Side-chain swaps in a minibinder against an oyster UspA domain-containing protein

The target is a UspA domain-containing protein from Ostreidae, the oyster family.

Target sequence: MSEGGRRIAIGIDESDFAEQAFNYYADNMKKDDDYVILIHTPERYNVMDANLGTPVKRATVLQEILEEVKVKVRKLEEKYKKKMEEKGLKAGKFVTRRGDPGEAIVHVAEKESCDLIITGSRGMGMIRRTILGSVSDYVLHHAHCPVLICKHEGYKK

Starting minibinder, 86 residues: SNETEDDDNLLEMFKNILKLIVELGKAKTKSKLKALVKEIMGKIKNFLKSAVKVYKKTGDKAVLIDVGFEALEATRIVSEIVKAKQ

Here is the predicted structure of the unmutated complex.
Amino acid sequence: MSEGGRRIAIGIDESDFAEQAFNYYADNMKKDDDYVILIHTPERYNVMDANLGTPVKRATVLQEILEEVKVKVRKLEEKYKKKMEEKGLKAGKFVTRRGDPGEAIVHVAEKESCDLIITGSRGMGMIRRTILGSVSDYVLHHAHCPVLICKHEGYKK
Amino acid sequence: SNETEDDDNLLEMFKNILKLIVELGKAKTKSKLKALVKEIMGKIKNFLKSAVKVYKKTGDKAVLIDVGFEALEATRIVSEIVKAKQ
Repeated sequence: MSEGGRRIAIGIDESDFAEQAFNYYADNMKKDDDYVILIHTPERYNVMDANLGTPVKRATVLQEILEEVKVKVRKLEEKYKKKMEEKGLKAGKFVTRRGDPGEAIVHVAEKESCDLIITGSRGMGMIRRTILGSVSDYVLHHAHCPVLICKHEGYKK
Repeated sequence: SNETEDDDNLLEMFKNILKLIVELGKAKTKSKLKALVKEIMGKIKNFLKSAVKVYKKTGDKAVLIDVGFEALEATRIVSEIVKAKQ
């Protein structure tokens, strides 16, 4: 017999796809004893993209980029903490991990002994449907547990 | 999470390296220039060592790749500043 509720991994980022996946779970699938692990991989920046100007200017631009990434991650965590509260989800945590998002989701879900992994599909429009996200593709092939890929349904509010 | 804390520590190390590089650009004496270069290169070495420790702990090769590119770029910027002041 399992002691305690399910452990649910949800891949998140700043996109509407991630938000729709979260909302679908929260509105249709959650159970009272669920523990939700929100998994985010910060966007990788290329340090060479700051290669204009003097060397000191390039160092200054890199400082700005690093601060922007930190602020974006903090804002995302705050957003989903609020969303968890709004949906009545009492137990969970926010985890960040470098690298490839698909690998990060699988790794954290395995480490946390998750019972279900939820991801967005990264584009359900005609153009986006031909680009089934590399993240969801990786998760499907490597997950240790069931995977729900939430199609973009055009949720509003 | 231990992984979020490790990432924050590495980011702070790189931010400190960049701050010292900005100070290197302001150095007006050869003595200050040499002292800052020595300090920066030491911190780059420690940055790389810390990434190896995180990799050994987590298995995340992306840490090594990201920190490797960051250390390389910092080293290039230092070299360019020193060359420009000669």

All structures and binding effects described here come from computation, and only experiments could confirm them.

Design 1 applies E3->D/F14->L/A35->E to the starting sequence, and predicted binding is weaker. In the parent, meaning the best design so far, binder E3 on helix 1 forms salt bridges with target R97 and K111 and a hydrogen bond to H107. Binder F14 rests against target L66, while A35 on helix 2 has no steady contact. The variant cannot be placed on the target with confidence, so its contacts are unknown. Shortening two interface side chains may leave them out of reach of their partners, but the three swaps cannot be judged separately. The starting sequence remains the parent.

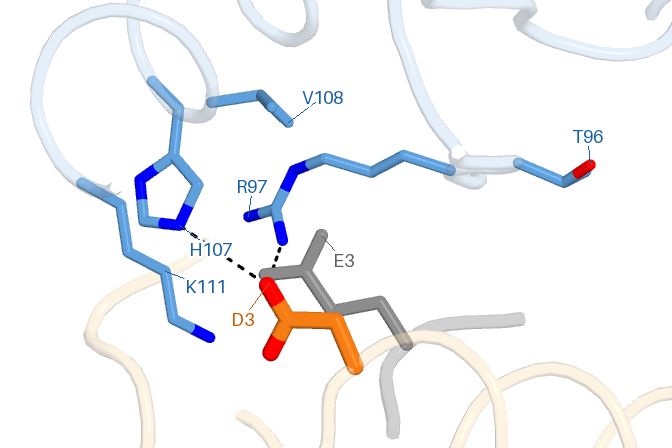
Binder E3->D near target T96, R97, H107, V108 and K111, with the old side chain in gray, the new one in orange and target residues in blue. Here and below, any dashes link polar atoms that lie close in one sampled model; the text goes by what most predictions agree on, which may be fewer bonds.

Design 2 makes the single swap D7->F, and predicted binding becomes much stronger. The aspartate on helix 1 lies against target R98 and forms a salt bridge with it. Phenylalanine gives up the charge pairing but still touches R98, and it also reaches target P42, V69, V73 and T96. Nearby, binder T4 gains a hydrogen bond to the backbone of target F94, while E3 loses its bond to target H107. The likely lesson is that covering a largely nonpolar patch with an aromatic ring is worth more here than a salt bridge, whose partners are also well solvated when apart. This design becomes the parent.

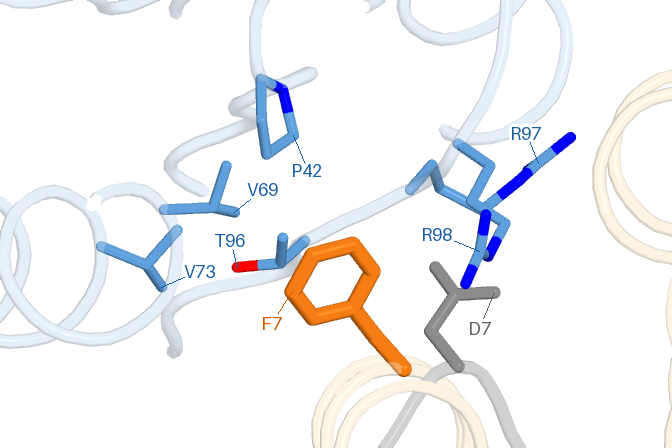
Binder D7->F among target P42, V69, V73, T96, R97 and R98.

Design 3, L18->S/A62->D/D66->E, has much weaker predicted binding. In the parent, L18 on helix 1 sits against A59, L62 and Q63 of a target helix. On binder helix 3, A62 and D66 both touch target R98, and D66 pairs with target R44. No reliable complex emerges for the variant. Serine removes most of leucine's nonpolar surface, and the other swaps alter charge and reach beside the arginines, so any of them could contribute. None is kept.

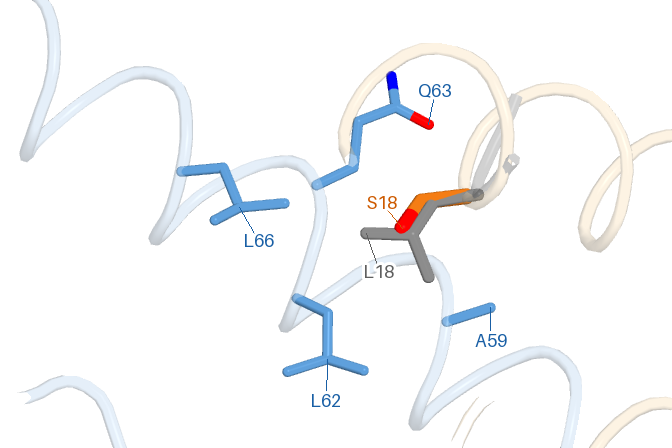
Binder L18->S facing target A59, L62, Q63 and L66.

With L18->S/A62->E/I77->L, design 4 is predicted to bind more weakly than the parent. Binder S18 still touches target L62 and Q63 but no longer A59. E62 trades contact with target R98 for a salt bridge to R44, which also brings it close to the like charge of target E103. On helix 3, L77 adds target M48 and A59 to the isoleucine's contacts with P55 and R58, while binder E73 loses its salt bridge to R58. Lost packing and charge repulsion plausibly outweigh the additions, and the parent stays.

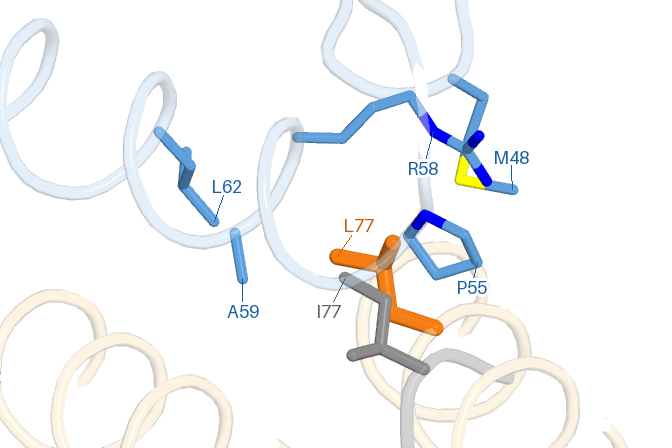
Binder I77->L beside target M48, P55, R58, A59 and L62.

Design 5 changes only E70->V, and predicted binding weakens sharply. The parent's glutamate, on helix 3, hydrogen-bonds to target Y45 and forms a salt bridge with target R98. Valine is short and nonpolar and can do neither. The variant has no dependable bound arrangement to inspect, but a single swap ties the loss to this position, probably through those polar interactions. E70 is retained.

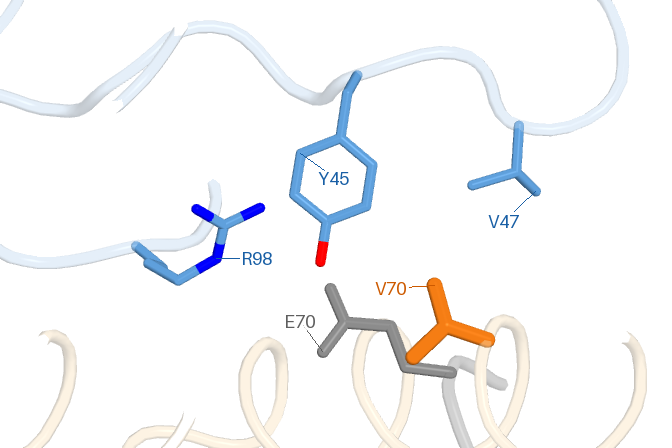
Binder E70->V with target Y45, V47 and R98.

In design 6, D60->N makes predicted binding stronger. This binder loop residue lies against target R97 both before and after the swap. Aspartate forms a salt bridge with R97, whereas asparagine makes a hydrogen bond to the backbone of target R98. An amide can donate a hydrogen bond, which a charged carboxylate cannot, and a bond to the backbone may locate the loop more firmly than one to a flexible side chain. The new parent carries F7 and N60.

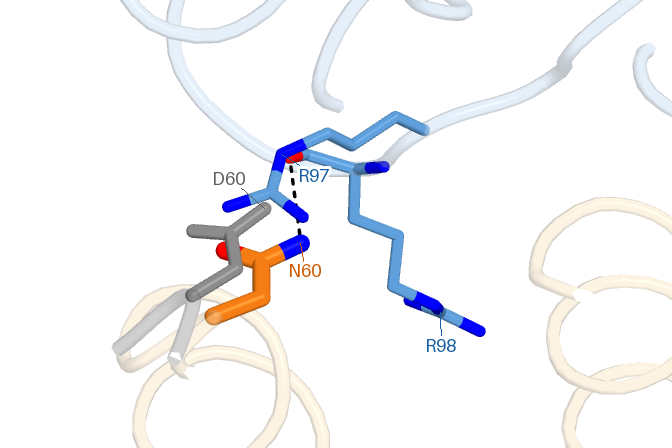
Binder D60->N next to target R97 and R98.

Design 7 combines V22->E/K57->G/T58->M and leaves predicted binding about the same. Binder V22 on helix 1 only grazes the target, while E22 hydrogen-bonds to target T60 and Q63. On helix 2, position 57 has no steady contact in either form, and M58 just brushes target H107. Binder N60 also stops packing against target R97. New hydrogen bonds may do little more than repay the cost of taking polar groups out of water. The swaps are not carried forward.

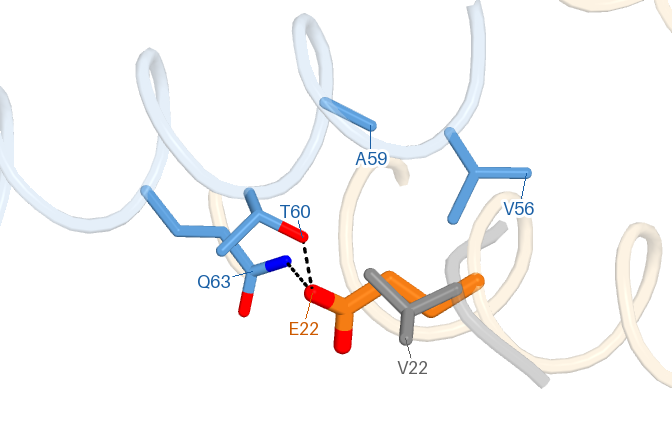
Binder V22->E near target V56, A59, T60 and Q63.

For design 8, T4->E/L18->Q/D66->W, predicted binding is much weaker. Each of the original residues has a role in the parent: T4 hydrogen-bonds to the backbone of target F94 and T96, L18 nestles among target A59, L62, Q63 and L66, and D66 pairs with target R44 and R98. The swaps remove a hydroxyl, make a nonpolar contact polar and replace an acid with a bulky ring. The variant's placement is too uncertain to show which matters most, and the parent is unchanged.

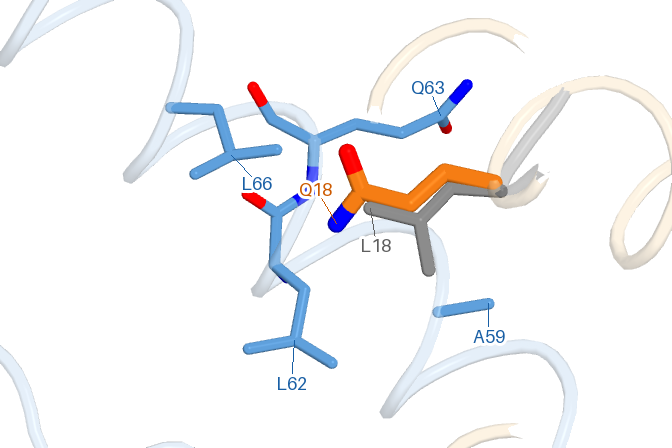
Binder L18->Q, with the variant laid onto the parent's pose, beside target A59, L62, Q63 and L66.

Design 9, S31->K/A62->D/I77->M, is about level with the parent in predicted binding. Binder position 31 on helix 2 makes no steady contact either way. D62 gains a salt bridge with target R44 but sits near the negative target E103, so attraction and repulsion may offset each other. M77 keeps target P55 and R58 and adds A59, while binder I81 loses target V56 and L18 loses target L66. Contacts shift without a clear benefit, and the design is set aside.

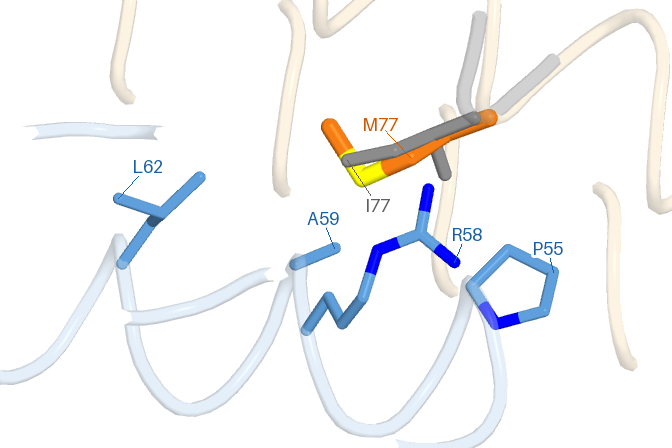
Binder I77->M with target P55, R58, A59 and L62.

Design 10 places A62->D/F69->M/E73->Q on helix 3, with little change in predicted binding. D62 again pairs with target R44 close to target E103, and binder position 69 stays at the fringe of the interface. Q73 gives up the glutamate's salt bridge to target R58, but it hydrogen-bonds to the backbone of target V47 and touches M48. This looks like an even exchange, although effects hidden within the combination could also cancel. The parent stands.

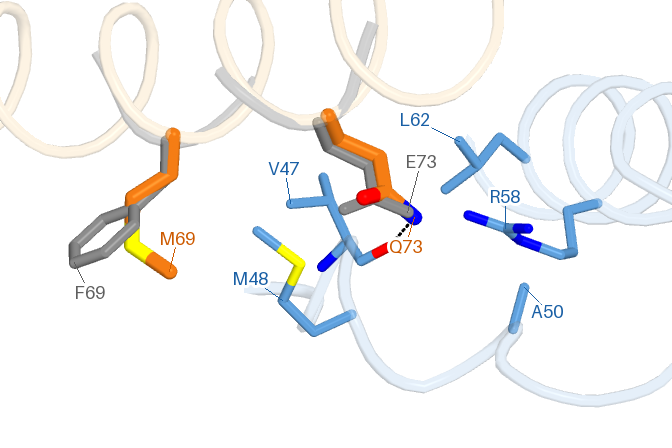
Binder E73->Q and F69->M near target V47, M48, A50, R58 and L62.

The swaps A62->E/L72->K/R76->K in design 11 weaken predicted binding. All lie on helix 3. E62 forms a salt bridge with target R44 and touches G99, where alanine made only glancing contact. K76 sits near the like charge of target R58, whereas the arginine merely brushed target M48. Position 72 has no steady target contact, though replacing leucine with lysine could disturb the binder's own packing. Whichever swap is responsible, the added salt bridge does not prevent the loss, and all three are dropped.

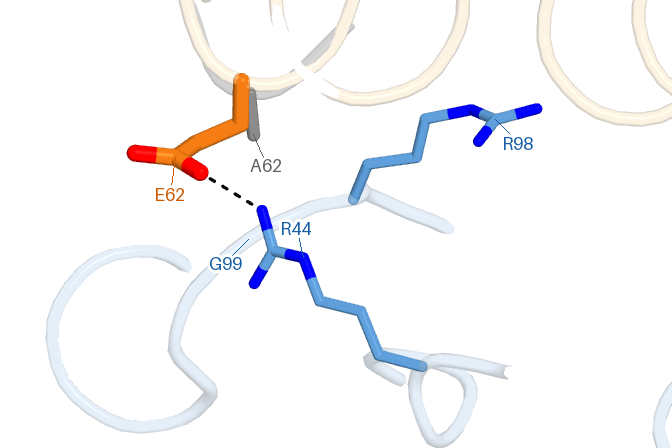
Binder A62->E beside target R44, R98 and G99.

Design 12 carries L11->D alone, and predicted binding is much weaker. The leucine on helix 1 leans against target K70, while the aspartate forms a salt bridge with target R98. Binder F7 meanwhile loses target P42, and T4 loses its bond to the backbone of target F94. A charge here probably costs too much to desolvate and may pull the neighboring residues out of position. As at position 7, an aspartate paired with R98 fares worse than a nonpolar residue. L11 stays.

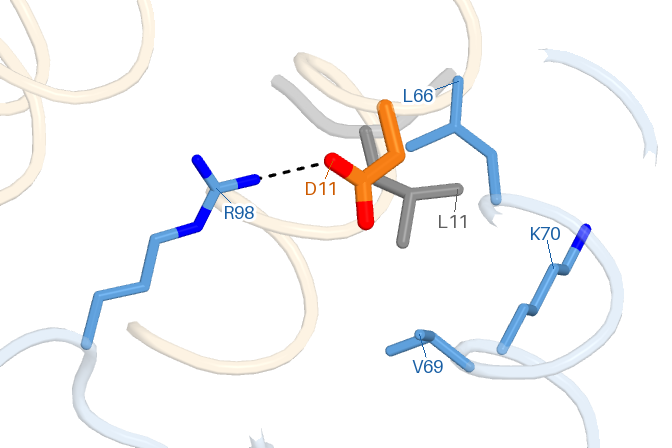
Binder L11->D among target L66, V69, K70 and R98.

Design 13, E3->K/F14->Y/N60->D, shows a large drop in predicted binding. K3 loses the glutamate's salt bridge to target R97 and only skims target K93, V95 and T96. Y14 keeps target L66 and adds Y45. D60 restores the salt bridge to target R97 at the expense of the backbone hydrogen bond, undoing design 6. That reversal probably explains part of the drop, and a positive charge near R97 may add to it. The parent is retained.

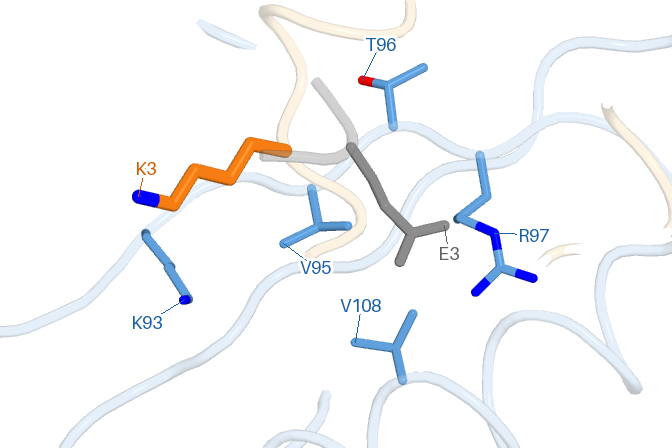
Binder E3->K near target K93, V95, T96, R97 and V108.

Design 14 isolates I77->M, and predicted binding is essentially unchanged. The longer, more flexible methionine reaches target A59 as well as P55 and R58. Binder V22 picks up target V56, and target L66 gains contact with binder L11 while losing L18. The site appears to accept either nonpolar side chain, and the parent keeps I77.

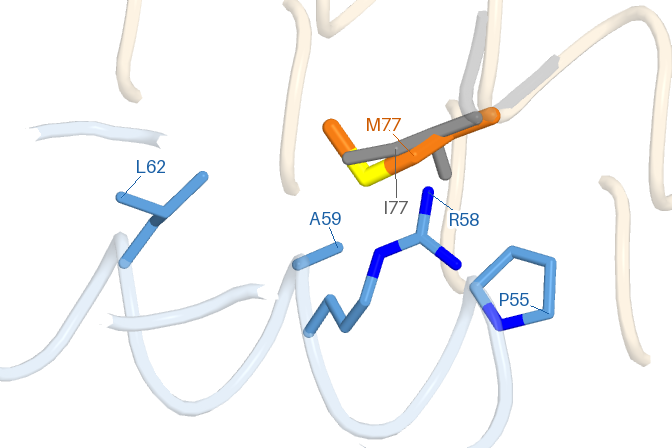
Binder I77->M against target P55, R58, A59 and L62.

In design 15, L11->I/M13->Q/F69->K, predicted binding holds about steady. I11 makes only light contact with target Y45, L66, K70 and R98, in place of leucine's packing against K70. Binder position 13 on helix 1 has no steady contact, and position 69 still just grazes target V47. Set beside design 12, this suggests that nonpolar character matters more at position 11 than exact shape. These swaps are not adopted.

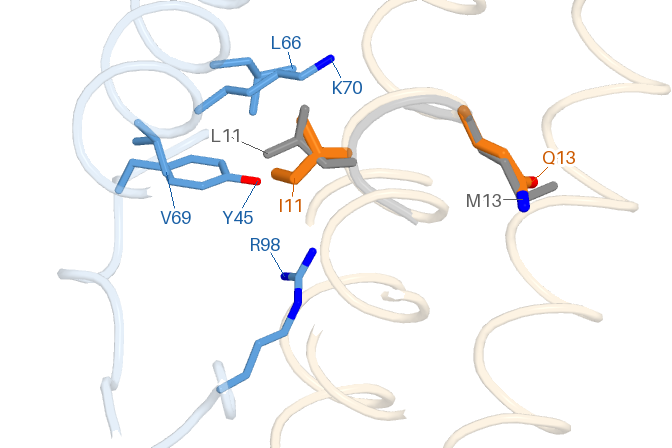
Binder L11->I and M13->Q with target Y45, L66, V69, K70 and R98.

Design 16 brings V63->A/I77->M/I81->V to helix 3, and predicted binding is stronger. A63 touches target R98 as valine did, M77 adds target A59, and V81 keeps target P55 but lets go of V56, which binder V22 now contacts. Binder E3 regains its hydrogen bond to target H107. Since I77->M alone makes no clear difference, the gain seems to need one or both of the smaller side chains, perhaps together with the methionine. Less bulk may let the helix settle better, but the contacts do not establish this. All three swaps are kept.

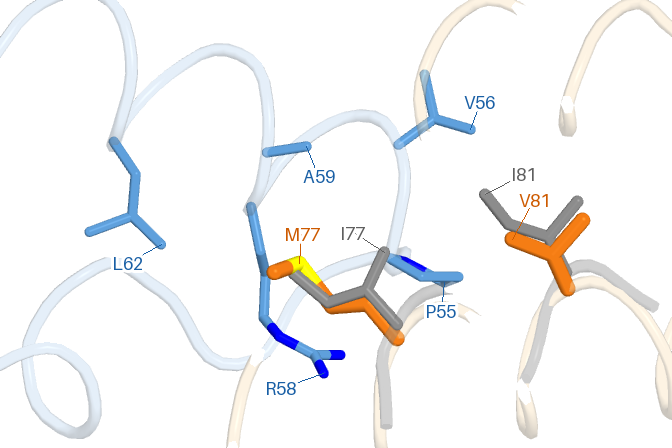
Binder I77->M and I81->V beside target P55, V56, R58, A59 and L62.

Design 16 is the best overall. It differs from the start by D7->F/D60->N/V63->A/I77->M/I81->V, its modelled interface is confident, and its predicted binding is much stronger than that of the starting sequence.

Final sequence: SNETEDFDNLLEMFKNILKLIVELGKAKTKSKLKALVKEIMGKIKNFLKSAVKVYKKTGNKAALIDVGFEALEATRMVSEVVKAKQ

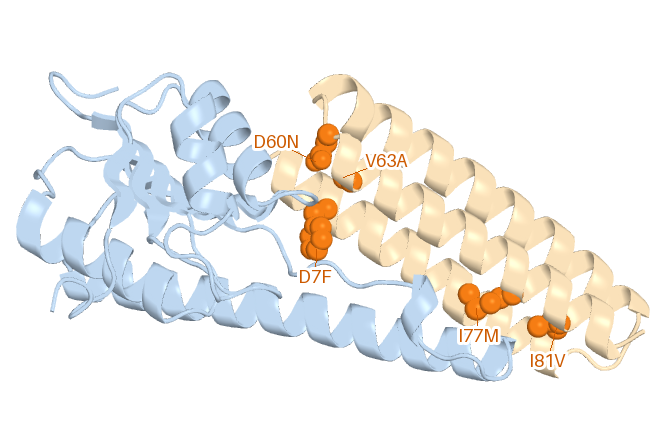
The whole final complex, with the target in pale blue, the binder in pale orange and the side chains that differ from the start as orange spheres.

Against this target, the predictions favor a nonpolar face along binder helix 1. The clearest preference is for phenylalanine at position 7, against target P42, T96 and R98, with leucine or isoleucine at 11. F14 and L18 continue that face along the target helix from A59 to L66, while E3 and T4 provide polar links to target R97 and the backbone of its strand. Every design that changes one of these four has weaker predicted binding, though always with other swaps present.

In the binder's loop and helix 3, the predictions favor well-placed polar groups: asparagine at 60 for the backbone of target R98, glutamate at 70 for target Y45 and R98 and, less directly supported, aspartate at 66 for target R44. Alanine at 63, methionine at 77 and valine at 81 are favored as a set, the latter two lying against target P55. The predictions argue against aspartate at 7 or 11 and valine at 70, and more tentatively against a polar residue at 18 or a positive one at 3. They also give no reason to add an acid for every target arginine, since no design with a new salt bridge from position 11 or 62 improves on its parent.